# Fitting a nanobody to the helices of a histidine kinase

A phenylalanine stood out from one helix of this target, an aromatic ring on a face made largely of small, polar and aliphatic side chains. It belonged to a histidine kinase from the Bacteroidota/Chlorobiota group, and the sequence used here may represent just one domain of that protein.

Target sequence: MTEFEEFETEDDLHEAVSSVYHDLNNPLSIIAGNAQFLLELSQEKDLDEQFASSAQDIQEASQRMSESLQRLTRLKDHLEDQQ

Starting nanobody (VHH): QVQLQESGGGLVAAGGSLRLSCAASGNVLLILQTGWYRQAPGKERELVASILNIGRTDYADSVKGRFTISRDNAKNTVYLAMASLKPEDTAVYYCAAILPGRGVKDLNEEESYQYWGQGTQVTVSS

Computed backbone of the complex, before any changes:
Amino acid sequence: MTEFEEFETEDDLHEAVSSVYHDLNNPLSIIAGNAQFLLELSQEKDLDEQFASSAQDIQEASQRMSESLQRLTRLKDHLEDQQ
Amino acid sequence: QVQLQESGGGLVAAGGSLRLSCAASGNVLLILQTGWYRQAPGKERELVASILNIGRTDYADSVKGRFTISRDNAKNTVYLAMASLKPEDTAVYYCAAILPGRGVKDLNEEESYQYWGQGTQVTVSS
């Protein structure tokens, strides 16, 4: 027996990729937008440098996740083009 | 507190173009996401396009390729450029805003938008 045949059709893979994209896109958008807001707020209020540094760390991490999500989007588009 | 004012609606022939504006005033530093919704007579209000404060945009399938959302941060204004307009685009168009720090868990839900403009009518004649 094998556990390696989870995707039996191209349509199953397309649906799985699309589902993961949607599940991640919304929370990532919330993270990215709030990180930018916190960075701007820390600068406007002249907060301790650790606030701006932490906000920037979150912003940079969210950017890396966004780039990964874009690669997932390009895979989804490729699968749609094969129909 | 944020106030939103739409402008740019009107009557246009099918195939034509319009650009809607959503001017924000008040505590505008804090807008996380701006969305354009529309409501045609007898139909539920639907999201047309949105733009996040970091610049990412999303569109309804029905307008993709024809509408473009953009933002001018210096003017605190979000635009919806509408091209290749069809009679089915006829609706009242509303801009709406999500602010950070309000416990919002889903940017795609209409209920997440806390501030709404009064709407501007777009009529596309056939």

Residues are numbered sequentially along each chain, not by an antibody scheme. Every complex described here was a computed model, and every outcome a prediction drawn from such models.

At the start, the binder's CDR1 loop lay against target Gly33 and Phe37, CDR2 followed the helix from Asn25 to Gln36, and CDR3 reached Asn26, Ser29, Ile30 and Phe37. A script chose substitutions in the binder, and each variant was built on and compared with the best design so far, called the template.

## 1. Asp106Ser

Asp106Ser lowered the predicted affinity. In CDR3, the aspartate had only grazed target Asn26 and Ile30, and serine did the same. Binder Leu29 even gained packing against target Phe37 and Leu41, so the contacts did not explain the decline. The starting design remained the template.

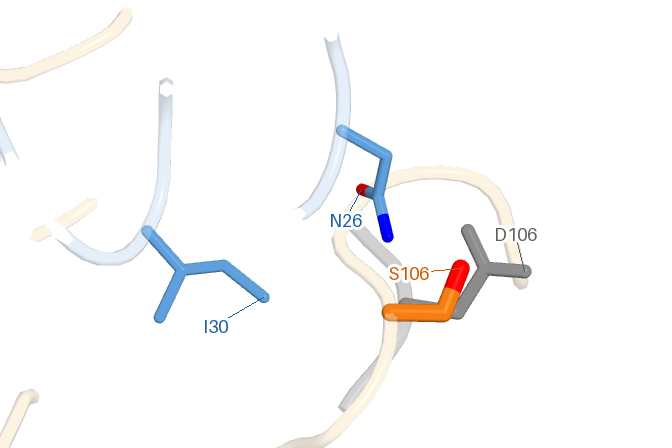
Asp106Ser beside target Asn26 and Ile30, with the old side chain gray, the new one orange and target residues blue. The close-ups each come from a single predicted structure, whose polar contacts are dashed; only those that persist from model to model count as bonds in the text.

## 2. Leu29Phe/Leu32Trp/Arg56Tyr/Asp58Thr

Leu29Phe/Leu32Trp/Arg56Tyr/Asp58Thr scored far below the template and was dropped. Previously, binder Leu32 had rested on target Gly33 and binder Arg56 had hydrogen-bonded to target Asn25 and Ser29, while the other two positions contributed little contact. The variant could not be placed reliably. Three new aromatic rings may have crowded CDR1 and CDR2, but no single substitution could be blamed.

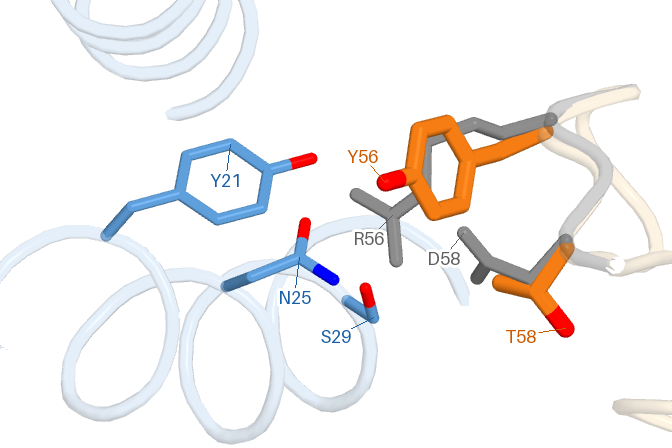
Arg56Tyr and Asp58Thr laid onto the earlier pose, near target Tyr21, Asn25 and Ser29.

## 3. Ile54Asn

With Ile54Asn, predicted affinity was essentially unchanged. The CDR2 isoleucine had packed against target Ala32 and Gln36, whereas asparagine only brushed Ala32. New packing of binder Leu32 on target Asn34, and of binder Leu52 on target Gly33, may have compensated. The template kept its isoleucine, although a hydrophobic side chain seemed dispensable here.

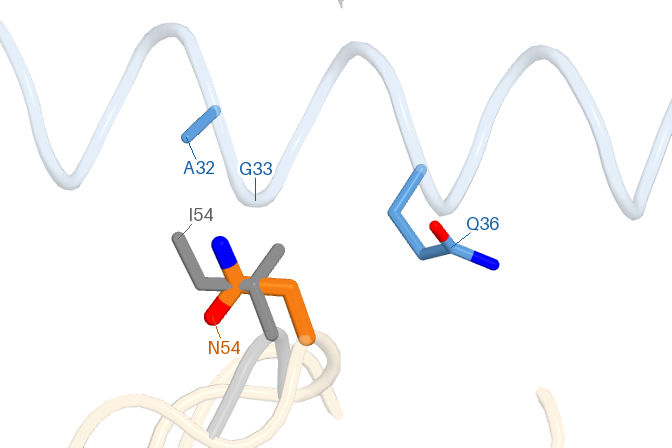
Ile54Asn beside target Ala32, Gly33 and Gln36.

## 4. Ile54Met/Arg56Gly/Pro100Asn

Ile54Met/Arg56Gly/Pro100Asn was inferior by the score and was not kept. Glycine removed the side chain that had bonded to target Asn25 and Ser29, asparagine put a polar group where proline had met target Phe37, and flexible methionine replaced the isoleucine on target Ala32 and Gln36. Without a dependable model of the complex, their effects remained uncertain.

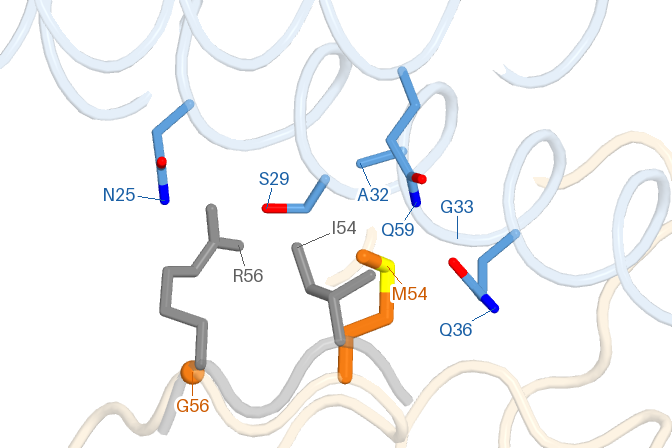
Ile54Met and Arg56Gly with target Asn25, Ser29, Ala32 and Gln36.

## 5. Leu30Arg/Gln33Gly/Asp106Asn

Predicted affinity decreased with Leu30Arg/Gln33Gly/Asp106Asn, so the template stood. Binder Leu30 had leaned on target Phe37, binder Gln33 had made no lasting contact, and binder Asp106 had been peripheral. A charge in place of leucine, or a CDR1 loosened by glycine, might have been responsible, but the variant's position on the target was too uncertain to tell.

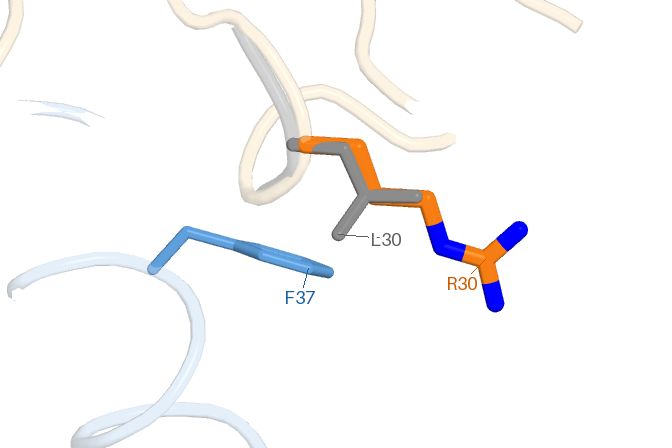
Leu30Arg superimposed on the earlier pose, next to target Phe37.

## 6. Pro100Val

The modelled interface improved with Pro100Val, and this variant became the template. Valine packed against target Phe37 as proline had, and binder Leu29 now settled against target Phe37 and Leu41. Valine keeps a compact nonpolar surface while releasing proline's backbone constraint, which may have let CDR3 and CDR1 fit better around the ring. The Leu29 contacts were probably not the whole explanation, since they had also appeared with Asp106Ser.

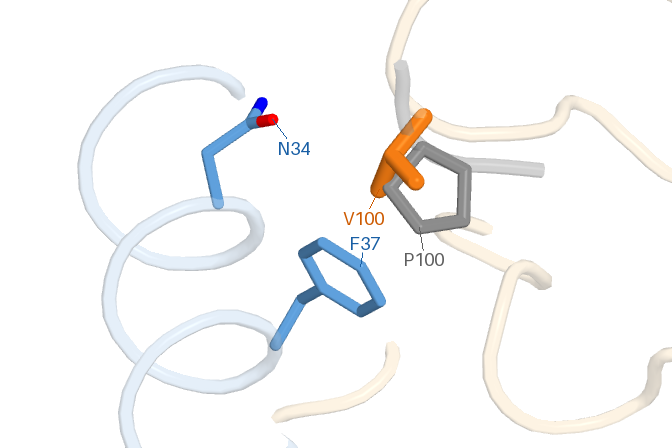
Pro100Val beside target Asn34 and Phe37.

## 7. Leu52Ile/Ile54Arg/Asp106Tyr/Asn108Asp

Predicted affinity was much lower for Leu52Ile/Ile54Arg/Asp106Tyr/Asn108Asp, which was discarded. Binder Leu52 had sat on target Ser29 and binder Ile54 on target Ala32 and Gln36, while the two CDR3 positions had been marginal. No trustworthy arrangement emerged afterward. Branching nearer the backbone at position 52, or bulk and charge at 54, could have disturbed the close approach of CDR2.

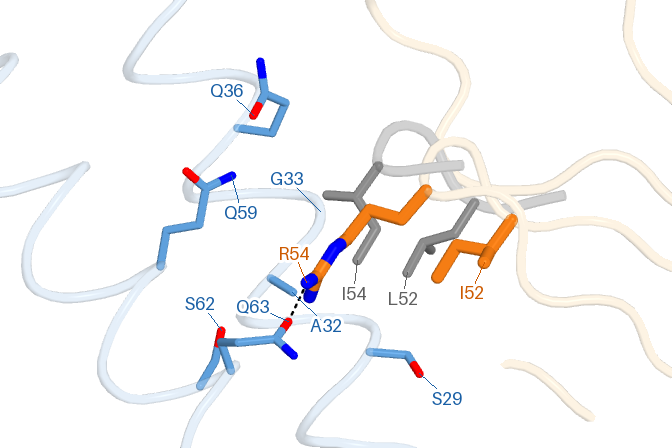
Ile54Arg and Leu52Ile near target Ser29, Ala32, Gly33 and Gln36.

## 8. Leu107Trp

On its own, Leu107Trp scored far below the template. The CDR3 leucine had packed against target Ser29 and Ile30 while its backbone hydrogen-bonded to target Asn26. With tryptophan, the binder found no convincing placement. The rigid indole was probably too large for a spot where the main chain came so near the helix, and leucine stayed.

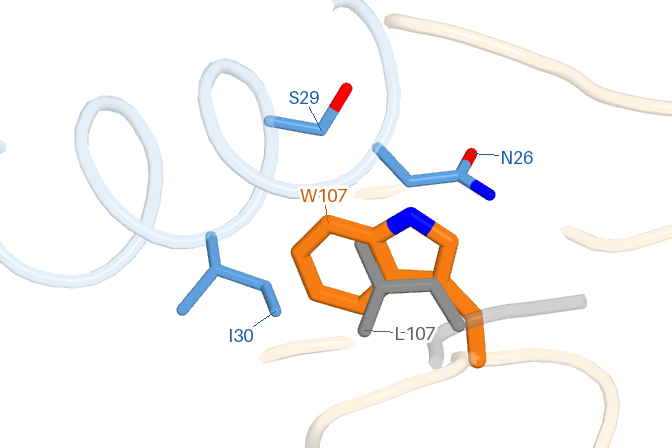
Leu107Trp with target Asn26, Ser29 and Ile30.

## 9. Val28Thr/Leu30Ser/Arg56Trp

Predicted affinity increased with Val28Thr/Leu30Ser/Arg56Trp, and all three substitutions were carried forward. In CDR1, position 28 stayed clear of the target, and serine at 30 gave up most of leucine's contact with target Phe37.

The larger change came in CDR2. Arg56 had offered a hydrogen bond to target Ser29, whereas tryptophan spread over target Leu28, Ser29, Ala32, Gln63 and Ser66 and hydrogen-bonded to Gln63. Binder Leu52 also gained packing on target Gly33. An indole, with its broad face and NH donor, suits such a mixed surface and was the likeliest source of the gain, though this variant did not isolate it.

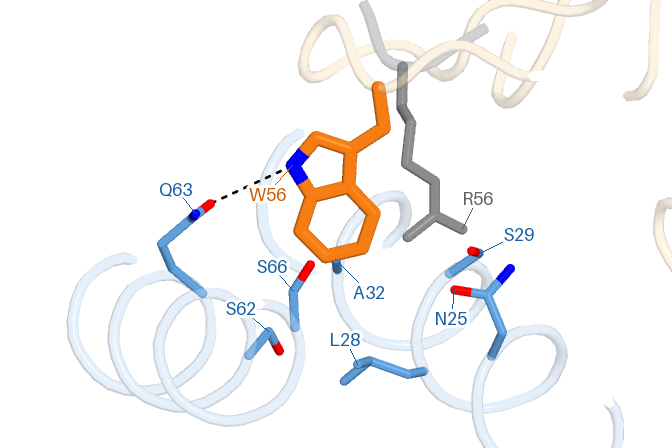
Arg56Trp among target Leu28, Ser29, Ala32, Gln63 and Ser66.

## 10. Trp56Phe/Asp106Asn/Leu107Ile

The modelled interface deteriorated with Trp56Phe/Asp106Asn/Leu107Ile, and the template was retained. Phenylalanine, smaller and without a donor, kept only the packing on target Ser66. Binder Ile107 held the backbone bond to target Asn26 and the contact with Ile30 but lost Ser29, while position 106 remained marginal. Elsewhere, binder Val100 gained target Asn34 and binder Leu52 lost target Gly33. Thinner packing at 56, 107 or both plausibly caused the decline.

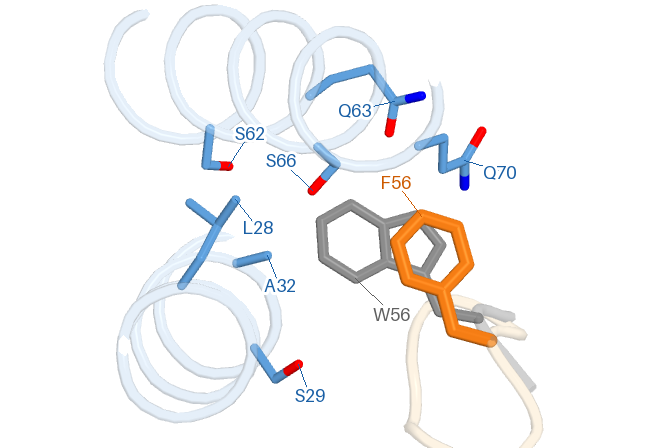
Trp56Phe facing target Leu28, Ser29, Ala32, Gln63 and Ser66.

## 11. Leu32Ile/Leu52Val/Leu107Arg

Leu32Ile/Leu52Val/Leu107Arg proved far inferior by the score and was set aside. Binder Ile32 still covered target Gly33, but the shorter Val52 hardly reached target Ser29 and Gly33. Binder Arg107 kept its backbone bond and its contact with target Ser29, yet lost the nonpolar Ile30. Target Asn26 also traded its bond to the backbone of binder Lys105 for one to Asp106. Lost hydrophobic packing was a reasonable reading of the combined result.

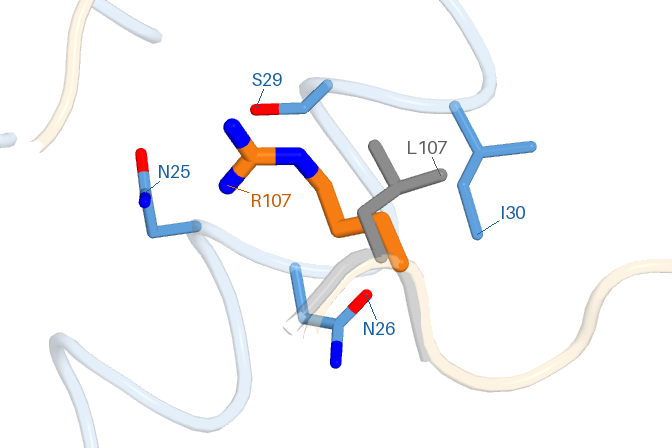
Leu107Arg near target Asn25, Asn26, Ser29 and Ile30.

## 12. Ile54Asn/Lys105Val/Asp106Asn/Asn108Arg

Ile54Asn/Lys105Val/Asp106Asn/Asn108Arg scored above the template and replaced it. Binder Asn54 packed against target Gln36 but no longer Ala32. Binder Val105 preserved the hydrogen bond to target Asn26, which came from the backbone and so did not require lysine. Positions 106 and 108 only skimmed that same target residue, while binder Val104 gained packing on target Pro27. Because Ile54Asn alone had been neutral earlier, a subtly reshaped CDR3 was a plausible cause, with no one substitution established.

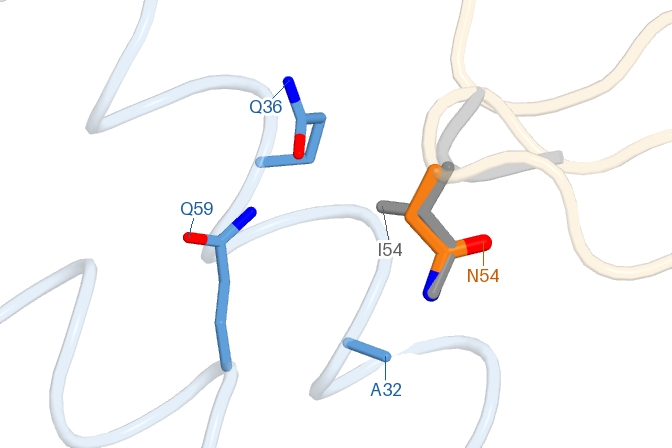
Ile54Asn alongside target Ala32, Gln36 and Gln59.

## 13. Leu52Asn

Leu52Asn sharply decreased the predicted affinity and was rejected. Leucine had covered target Ser29 and Gly33, which asparagine scarcely reached. Packing was also lost between binder Trp56 and target Gln63, and between binder Val104 and target Pro27. Binder Asn54 shifted from target Gln36 to Ala32 and a hydrogen bond with Gln59. Small residues leave a shallow hollow on a helix, and leucine apparently filled this one as a shorter, polar amide could not.

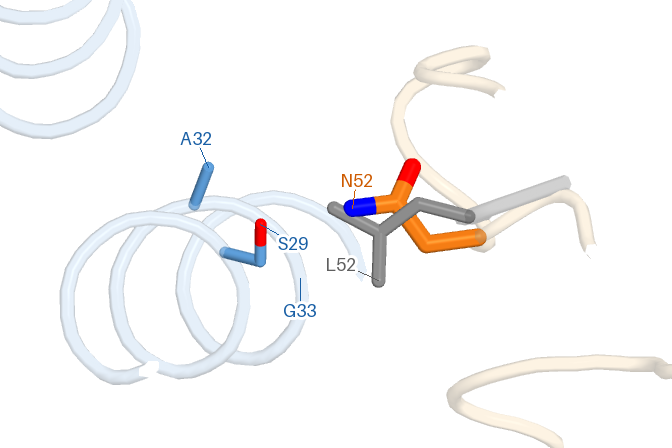
Leu52Asn opposite target Ser29, Ala32 and Gly33.

## 14. Trp56Arg

Predicted affinity was lower after Trp56Arg, a return to the starting residue. Tryptophan's packing across target Leu28, Ser29, Ala32, Ser62, Gln63 and Ser66, along with its bond to Gln63, gave way to a hydrogen bond with Ser29. This variant isolated position 56 and supported the idea that the indole's broad coverage mattered. Tryptophan remained in the template.

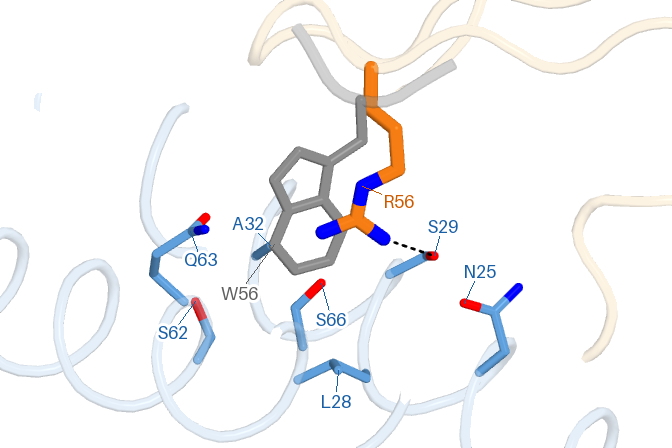
Trp56Arg amid target Leu28, Ser29, Ala32, Ser62, Gln63 and Ser66.

## 15. Trp56Pro/Val100Tyr/Asn106Gln

Trp56Pro/Val100Tyr/Asn106Gln scored far below the template and went no further. The model gave no reliable binding geometry. Proline removed the indole that had bridged the target's helices and may have strained CDR2, while tyrosine added bulk where valine had met target Phe37. Either seemed a likelier cause than the change at 106, which had only lightly touched target Asn26.

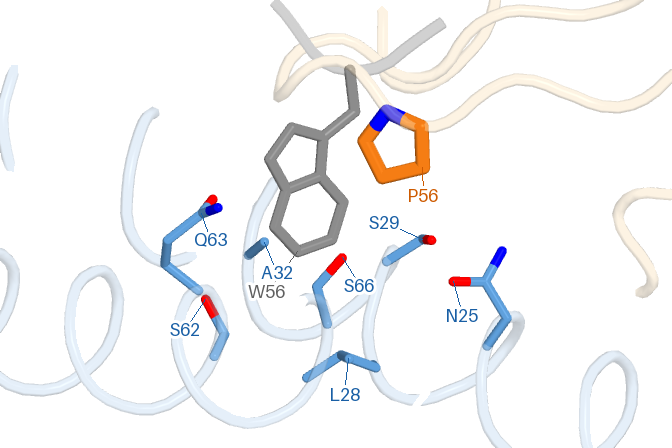
Trp56Pro with target Leu28, Ser29, Ala32, Gln63 and Ser66.

## 16. Asn53Lys

Asn53Lys scored about level with the template and was not adopted. The CDR2 asparagine had hydrogen-bonded to the backbone of target Gly33 and packed against Gly33 and Gln36. Lysine instead lay along target Gln36 and Phe37 and formed a salt bridge with Glu40, while binder Asn54 picked up target Ala32. Exposed salt bridges compete with water, so this one may only have repaid the lost backbone bond.

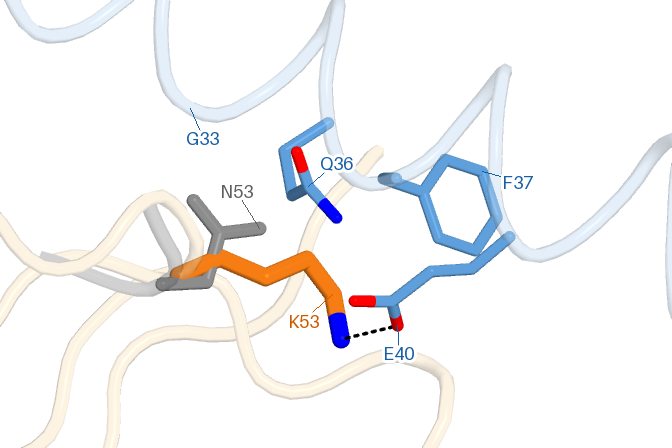
Asn53Lys beside target Gly33, Gln36, Phe37 and Glu40.

## 17. Leu32Tyr

Leu32Tyr brought a large decrease in predicted affinity and was not kept. The CDR1 leucine had rested on target Gly33, and the tyrosine variant could not be positioned with confidence. Glycine lets a partner come right up to the helix backbone, so there was probably little room for a longer, rigid ring with a polar tip.

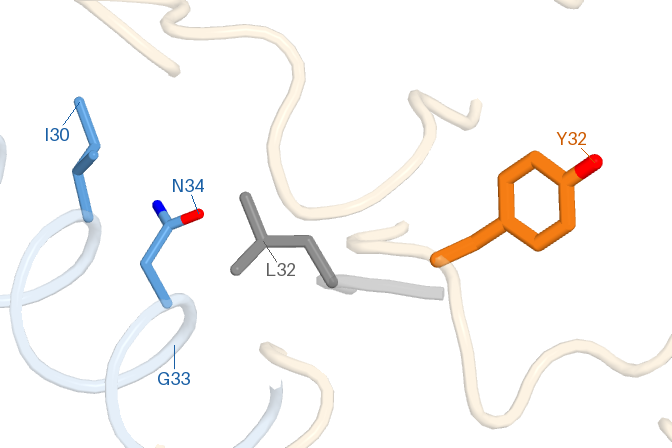
Leu32Tyr near target Ile30, Gly33 and Asn34.

## The resulting design

The best design overall was variant 12, carrying Val28Thr/Leu30Ser/Ile54Asn/Arg56Trp/Pro100Val/Lys105Val/Asp106Asn/Asn108Arg. It scored far above the starting nanobody, and its interface was predicted with moderate confidence.

Final sequence: QVQLQESGGGLVAAGGSLRLSCAASGNTLSILQTGWYRQAPGKERELVASILNNGWTDYADSVKGRFTISRDNAKNTVYLAMASLKPEDTAVYYCAAILVGRGVVNLREEESYQYWGQGTQVTVSS

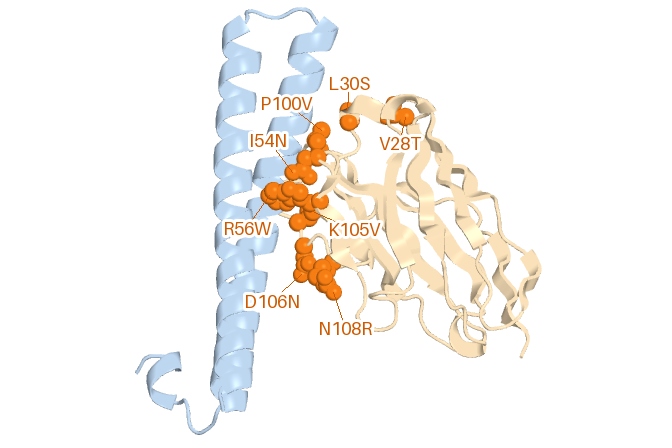
The final complex, with the target pale blue, the binder pale orange and side chains that differ from the start as orange spheres.

## What this target wants from a binder

The predictions favored close nonpolar packing over the small residues of the target helix. Binder leucines at 32, 52 and 107 covered target Ser29, Ile30 and Gly33, and every variant that replaced one scored lower. At binder position 56 they favored tryptophan, which reached across to target Ser62, Gln63 and Ser66 and added a hydrogen bond.

Around target Phe37, the models preferred valine to proline at binder position 100, with Leu29 packing alongside. At the other end, the backbone of binder residues 105 and 107 held target Asn26, and binder Val104 met target Pro27 and Ile30. There was more freedom at binder position 53, which accepted asparagine or lysine, and at 54, which accepted isoleucine or asparagine.

By these predictions, the clearest things to avoid in the binder were large aromatic rings at 32 or 107, a short polar side chain at 52, and giving up the indole at 56.